# Mutating a nanobody against a plant DnaJ C-terminal domain

The target is a chaperone DnaJ C-terminal domain-containing protein from Mesangiospermae, possibly just one domain of it.

Target sequence: MAAPIERNLPCSLEDLYKGTTKKMKISREVTDATGRPSTTEEILTIDIKSGWKKGTKITFPEKGNEQRGIIPSDLVFIIDEKPHSVFKRDGNDLVVTQKISLVEALTGYTAQITTLDGRNLTVPINSIISPSYEEVIKGEGMPIPKEPSRKGNLRVKFNIKFPSKLTSEQKAGIKRYLT

Starting nanobody (VHH, 126 residues): QVQLVESGGGLVQAGGSLRLSCAASGRDFVIEIMGWFRQAPGKEREIVGAINWGSGSTYYADSVRGRVTISRDYAQNTVYLQMNSLKPEDTAVYYCAAIGISINVSPFSESNYSYWGQGTQVTVSS

Both chains are numbered sequentially, without an antibody numbering scheme. All structures and binding effects here come from computation rather than measurement.

The site centres on the target strand around K23 to E29. The binder's D28 in CDR1 and I101 and I103 in CDR3 pair with it backbone to backbone. Binder V30, I101 and I103 cover a hydrophobic patch of target L9, M24, I26, L75 and F77, while binder E32 forms a salt bridge with target R7. The parent is the best design so far, initially the starting nanobody.

## 1. G100H/S114N

Relative to the parent, G100H/S114N makes a poorer predicted binder. In CDR3, H100 rests against target K25, which glycine only grazed. N114 keeps serine's hydrogen bond to target E41 but loses its packing against K25. Binder D28 also loses its backbone bond to target K23, so the added bulk may disturb the strand pairing.

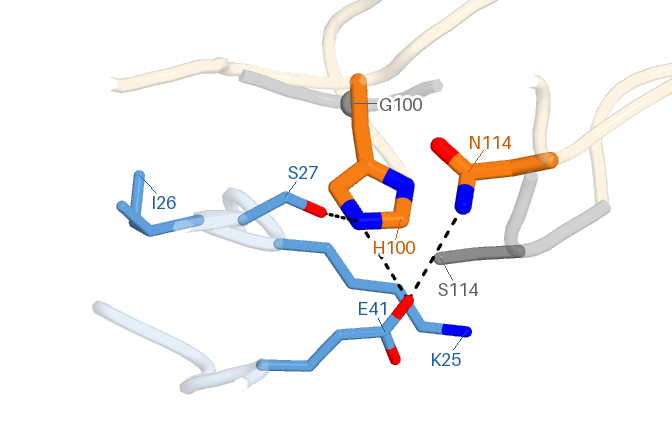
S114N and G100H near target K25, I26, S27 and E41, with old side chains gray, new ones orange and target residues blue. These views use one predicted model apiece and draw its polar contacts as dashes; the text counts only contacts that most of the models share.

## 2. R27P/E32R/N104D

The model suggests that R27P/E32R/N104D binds far worse than the parent, and gives no reliable pose. E32R puts a positive charge where CDR1 paired with target R7, a plausible source of repulsion. Proline constrains a CDR1 position that only brushed target K22, and N104D charges the CDR3 residue that hydrogen-bonded to target N65.

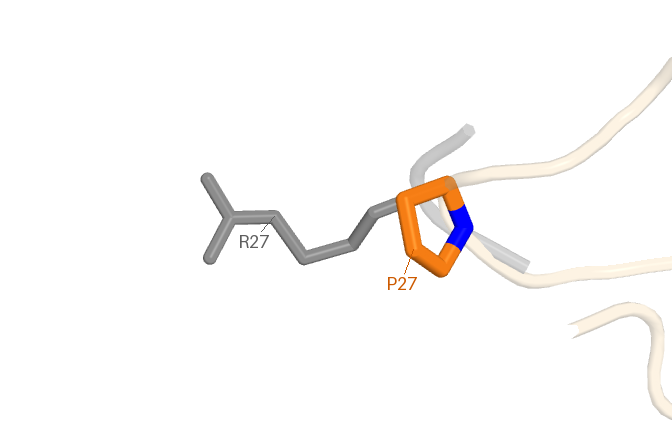
R27P, with the variant overlaid on the parent's pose and no target residue near enough to draw.

## 3. F29Y/S102Y/S114D

Benchmarked against the parent, F29Y/S102Y/S114D ranks lower for predicted binding. Its placement is uncertain, leaving only the old contacts as clues. Binder F29 skimmed target K23, S102 bonded to target R7 through backbone, and S114 touched target K25 and E41. A tyrosine at 102, between the strand-pairing isoleucines, may be too large.

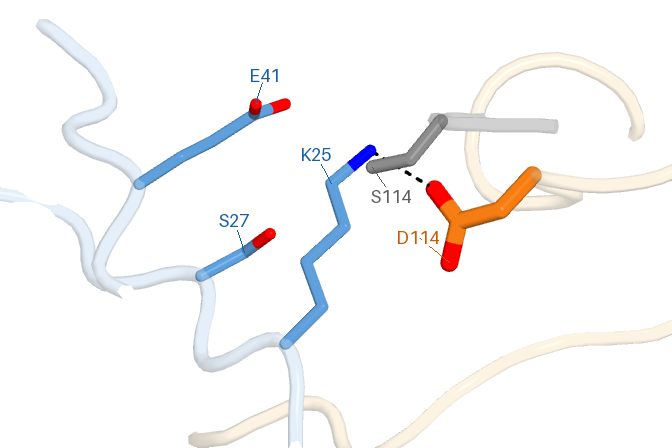
S114D beside target K25, S27 and E41.

## 4. S102G/N112Q/Y115I

S102G/N112Q/Y115I makes the nanobody a poorer binder than the parent in the model, with no dependable docking. Glycine could loosen CDR3 where it meets target R7. Glutamine lengthens the side chain that hydrogen-bonded to target T39, and isoleucine replaces the ring lying against target K25. Any of these could contribute.

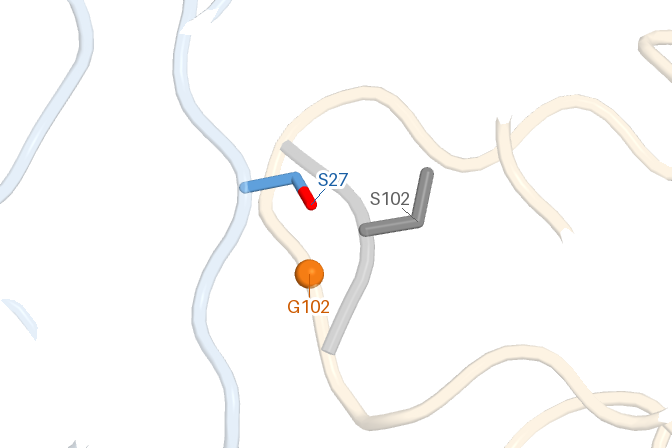
S102G beside target S27.

## 5. S102A/V105I

S102A/V105I is predicted to bind better and becomes the parent. A102 keeps the backbone hydrogen bond to target R7, so the serine hydroxyl appears dispensable. I105 lies against target S27, R28 and E29, as valine did, and its extra carbon may cover them more fully. Binder N104 loses its hydrogen bond to target N65, however, and the contacts do not clearly explain the gain.

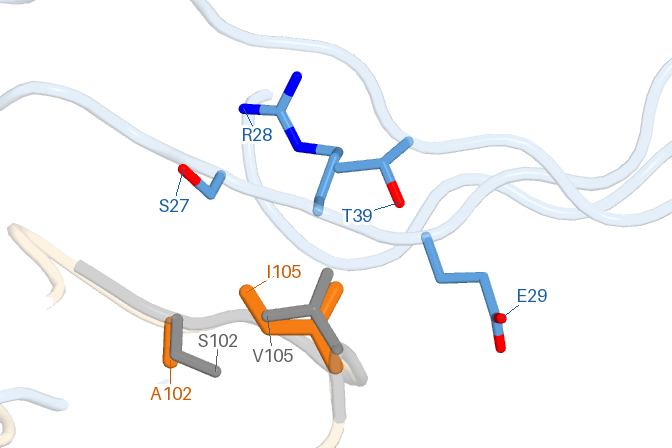
V105I and S102A near target S27, R28, E29 and T39.

## 6. D28N/G100R/I101L

Against the new parent, D28N/G100R/I101L ranks far lower for computed binding and cannot be placed reliably. Binder I101 sat on target M24, I26 and F77 while pairing with the backbone of K25 and S27. Leucine branches differently and favors strands less, which may spoil that fit. G100R also brings positive charge toward target K25, while D28N removes a negative charge beside target K23.

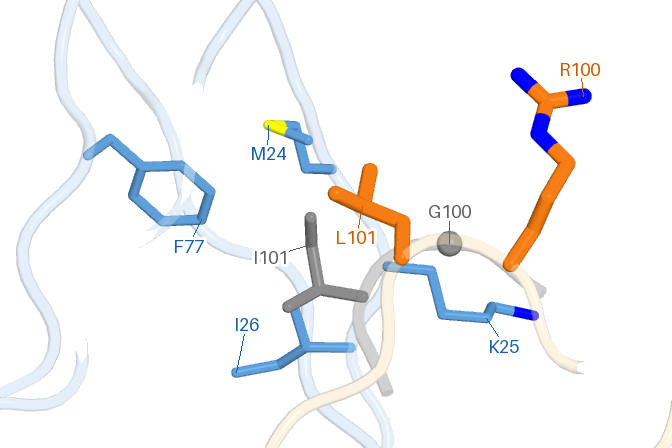
I101L and G100R near target M24, K25, I26 and F77.

## 7. I101L/N104Y/S114G

I101L/N104Y/S114G makes a much poorer predicted binder than the parent, again without a trustworthy pose. N104Y adds a large ring where the binder scarcely reached target E29 and N65, and S114G removes the hydroxyl that bonded to target E41. I101L now appears in two large losses, which suggests that shape matters here, although it is not tested alone.

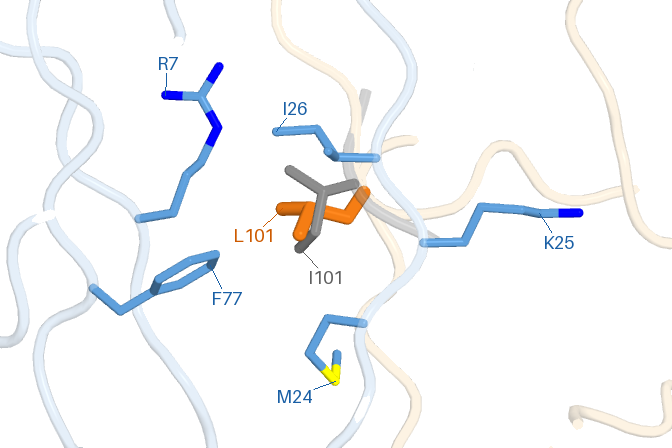
I101L among target R7, M24, K25, I26 and F77.

## 8. A102R/I103N

A102R/I103N is expected to bind far worse than the parent, and its pose is unresolved. Binder I103 nestled among target I26, R28, G64, N65 and L75, with backbone bonds to S27 and E29. Polar asparagine is likely a poor filler for this partly hydrophobic pocket. Arginine at 102 may also be repelled by target R7.

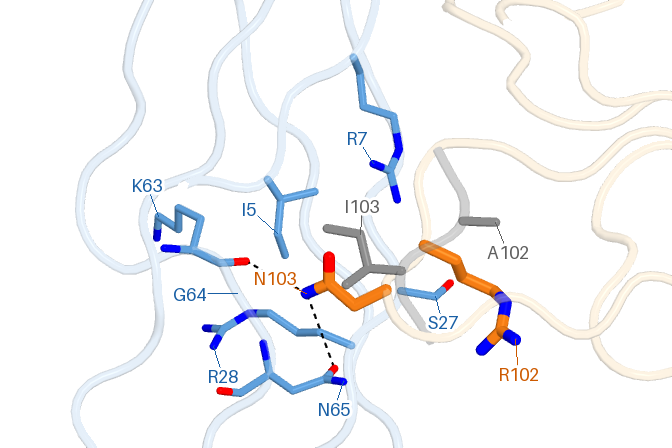
I103N and A102R near target I5, R7, S27, R28 and N65.

## 9. I99R/G100K/S114L

Compared with the parent, I99R/G100K/S114L ranks much lower for predicted binding, with no settled pose. Binder I99 and G100 made only glancing contact with target S27 and K25, respectively. Two positive charges there may be unwelcome beside that lysine, and leucine at 114 cannot replace the side-chain hydrogen bond to target E41.

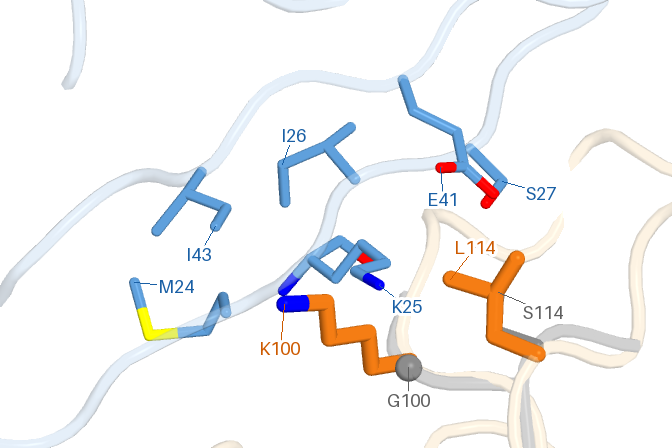
S114L and G100K near target K25, I26, S27 and E41, with the variant overlaid on the parent's pose.

## 10. W53V/S57K/S114D

W53V/S57K/S114D makes a better predicted binder and becomes the parent. D114 trades serine's hydrogen bond to target E41 for packing and a salt bridge with target K25, which plausibly outweighs sitting near the like-charged E41. In the binder's framework, Y74 gains a hydrogen bond to target D80, and A75 settles against target P83.

CDR2 positions 53 and 57 have no consistent target contact before or after, so any effect is probably indirect. S114D also occurs in variant 3, which loses with different companions, and the gain cannot be assigned to it alone.

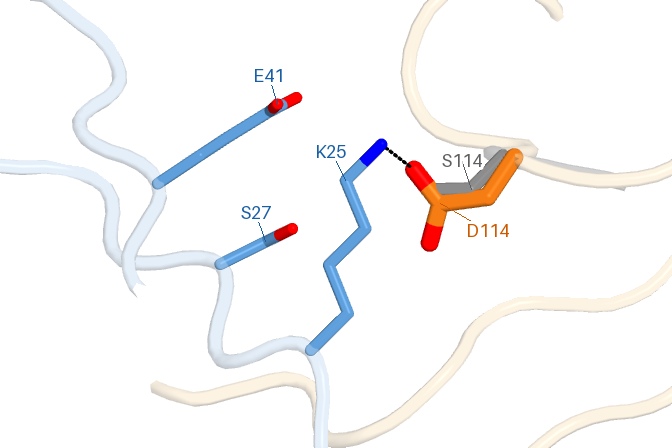
S114D beside target K25, S27 and E41.

## 11. G100L/I105P

Relative to this parent, G100L/I105P is predicted to bind far worse. L100 only grazes target K25, as glycine did. P105 leaves target S27, R28 and E29 and merely brushes R7. Binder I101 loses its packing on target I26 and its backbone bond to S27, and binder E32 stops packing against R7. Proline may distort CDR3, and a new contact between binder V30 and target P10 does not make up the loss.

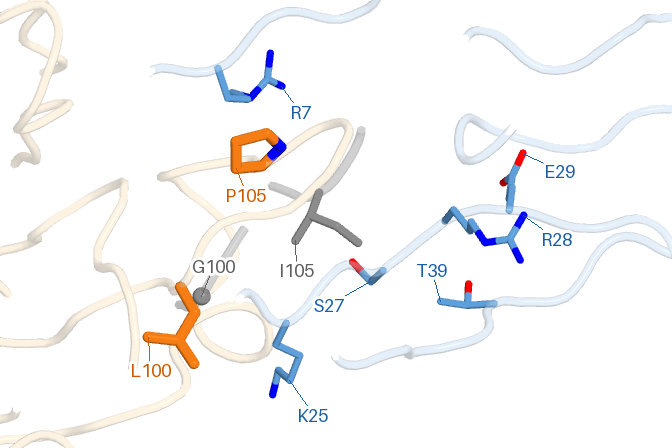
I105P and G100L near target R7, K25, S27, R28 and E29.

## 12. F29P/I103F/D114E

Benchmarked against the parent, F29P/I103F/D114E ranks far lower for modelled binding and yields no credible pose. Proline removes the CDR1 ring that now packs against target K23 and I43. Phenylalanine at 103 stays hydrophobic but may not fit the pocket by target I26. Glutamate at 114 keeps the charge but could misplace it between target K25 and E41.

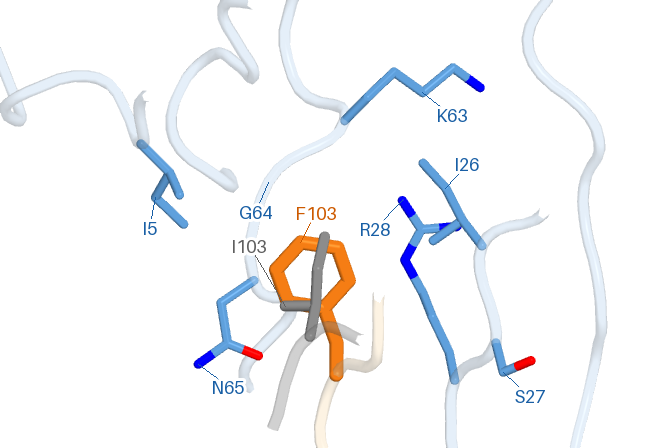
I103F among target I5, I26, R28, G64 and N65.

## 13. F29Y/E32Y/I103K

F29Y/E32Y/I103K makes a much weaker predicted binder than the parent, and its position on the target is unclear. E32Y gives up the salt bridge to target R7, while I103K puts a positive charge in the pocket beside target R28. F29Y adds a hydroxyl to the ring touching target K23 and I43, with unknown effect.

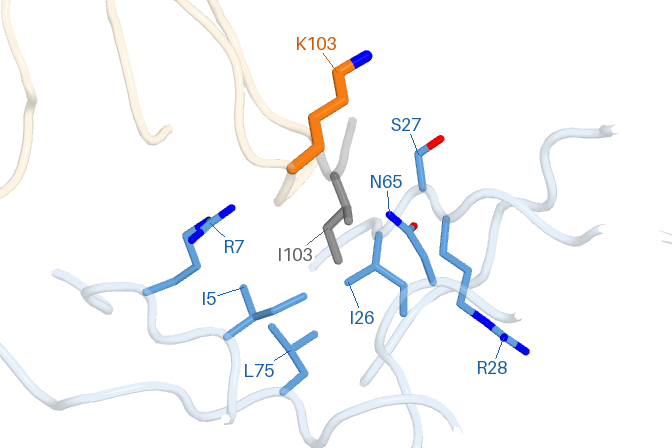
I103K among target R7, I26, R28, N65 and L75.

## 14. I33P/S109R/S111K

I33P/S109R/S111K is expected to bind worse than the parent. None of these positions, 33 in CDR1 and the others in CDR3, touches the target consistently before or after. Binder Y74 loses its packing against target P83, but the contacts offer little further explanation. Altered loop shape or added positive charge may be involved.

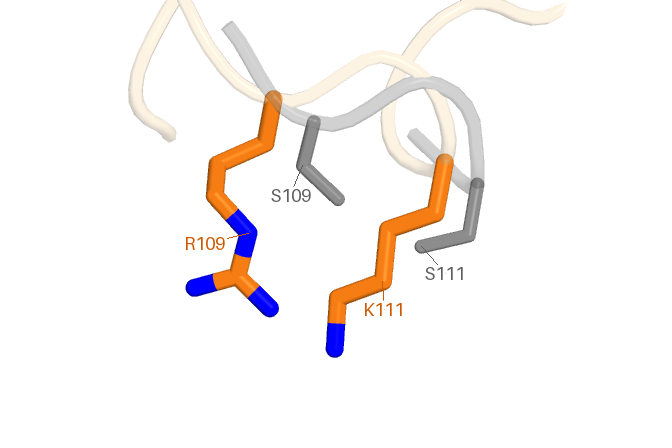
S109R and S111K, with no target residue near enough to draw.

## 15. F29I/G100Y/I103V

Set against the parent, F29I/G100Y/I103V ranks far lower for predicted binding and has no convincing pose. Valine keeps the branching at 103 but may underfill the pocket by target I26 and L75. F29I removes the ring against target K23 and I43, and tyrosine at 100 may crowd the strand at target K25.

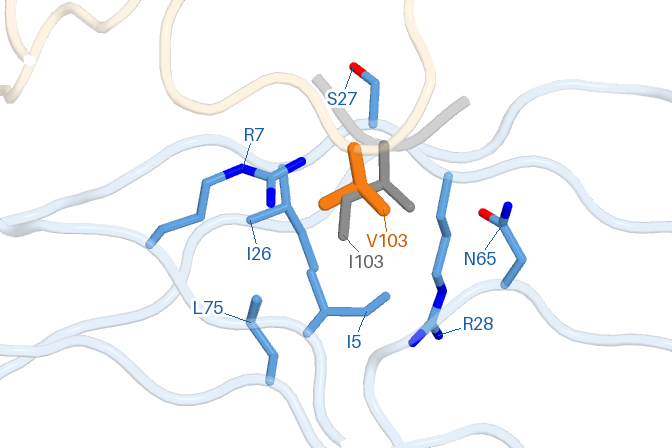
I103V among target I26, S27, R28, N65 and L75.

## What the target wants

The best design is variant 10, carrying W53V/S57K/S102A/V105I/S114D. Its predicted binding is far better than the starting nanobody's, and its modelled interface is moderately confident.

Final sequence: QVQLVESGGGLVQAGGSLRLSCAASGRDFVIEIMGWFRQAPGKEREIVGAINVGSGKTYYADSVRGRVTISRDYAQNTVYLQMNSLKPEDTAVYYCAAIGIAINISPFSESNYDYWGQGTQVTVSS

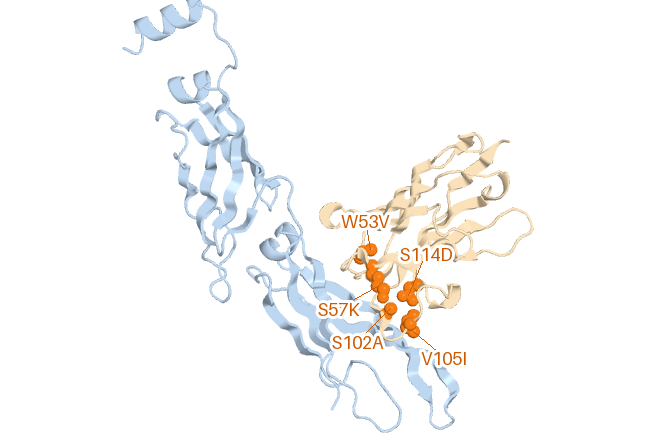
The whole final complex, with the target pale blue, the binder pale orange and side chains that differ from the start as orange spheres.

The predictions favor a binder that pairs its backbone with the target strand from K23 to E29 and covers the adjoining hydrophobic patch. In CDR3, that means isoleucine at 101 and 103, small residues at 100 and 102, and an aliphatic side chain such as isoleucine at 105. Binder F29 and V30 extend the packing, and framework Y74, A75 and N77 reach the target around D80 to P83. Acidic side chains at binder 32 and 114 complement target R7 and K25.

The predictions disfavor replacing either central isoleucine, even conservatively, adding bulk at 100, placing proline in the binding loops, and bringing positive charge toward target R7, K25 or R28. Every variant combines mutations, so these preferences for individual positions remain inferences.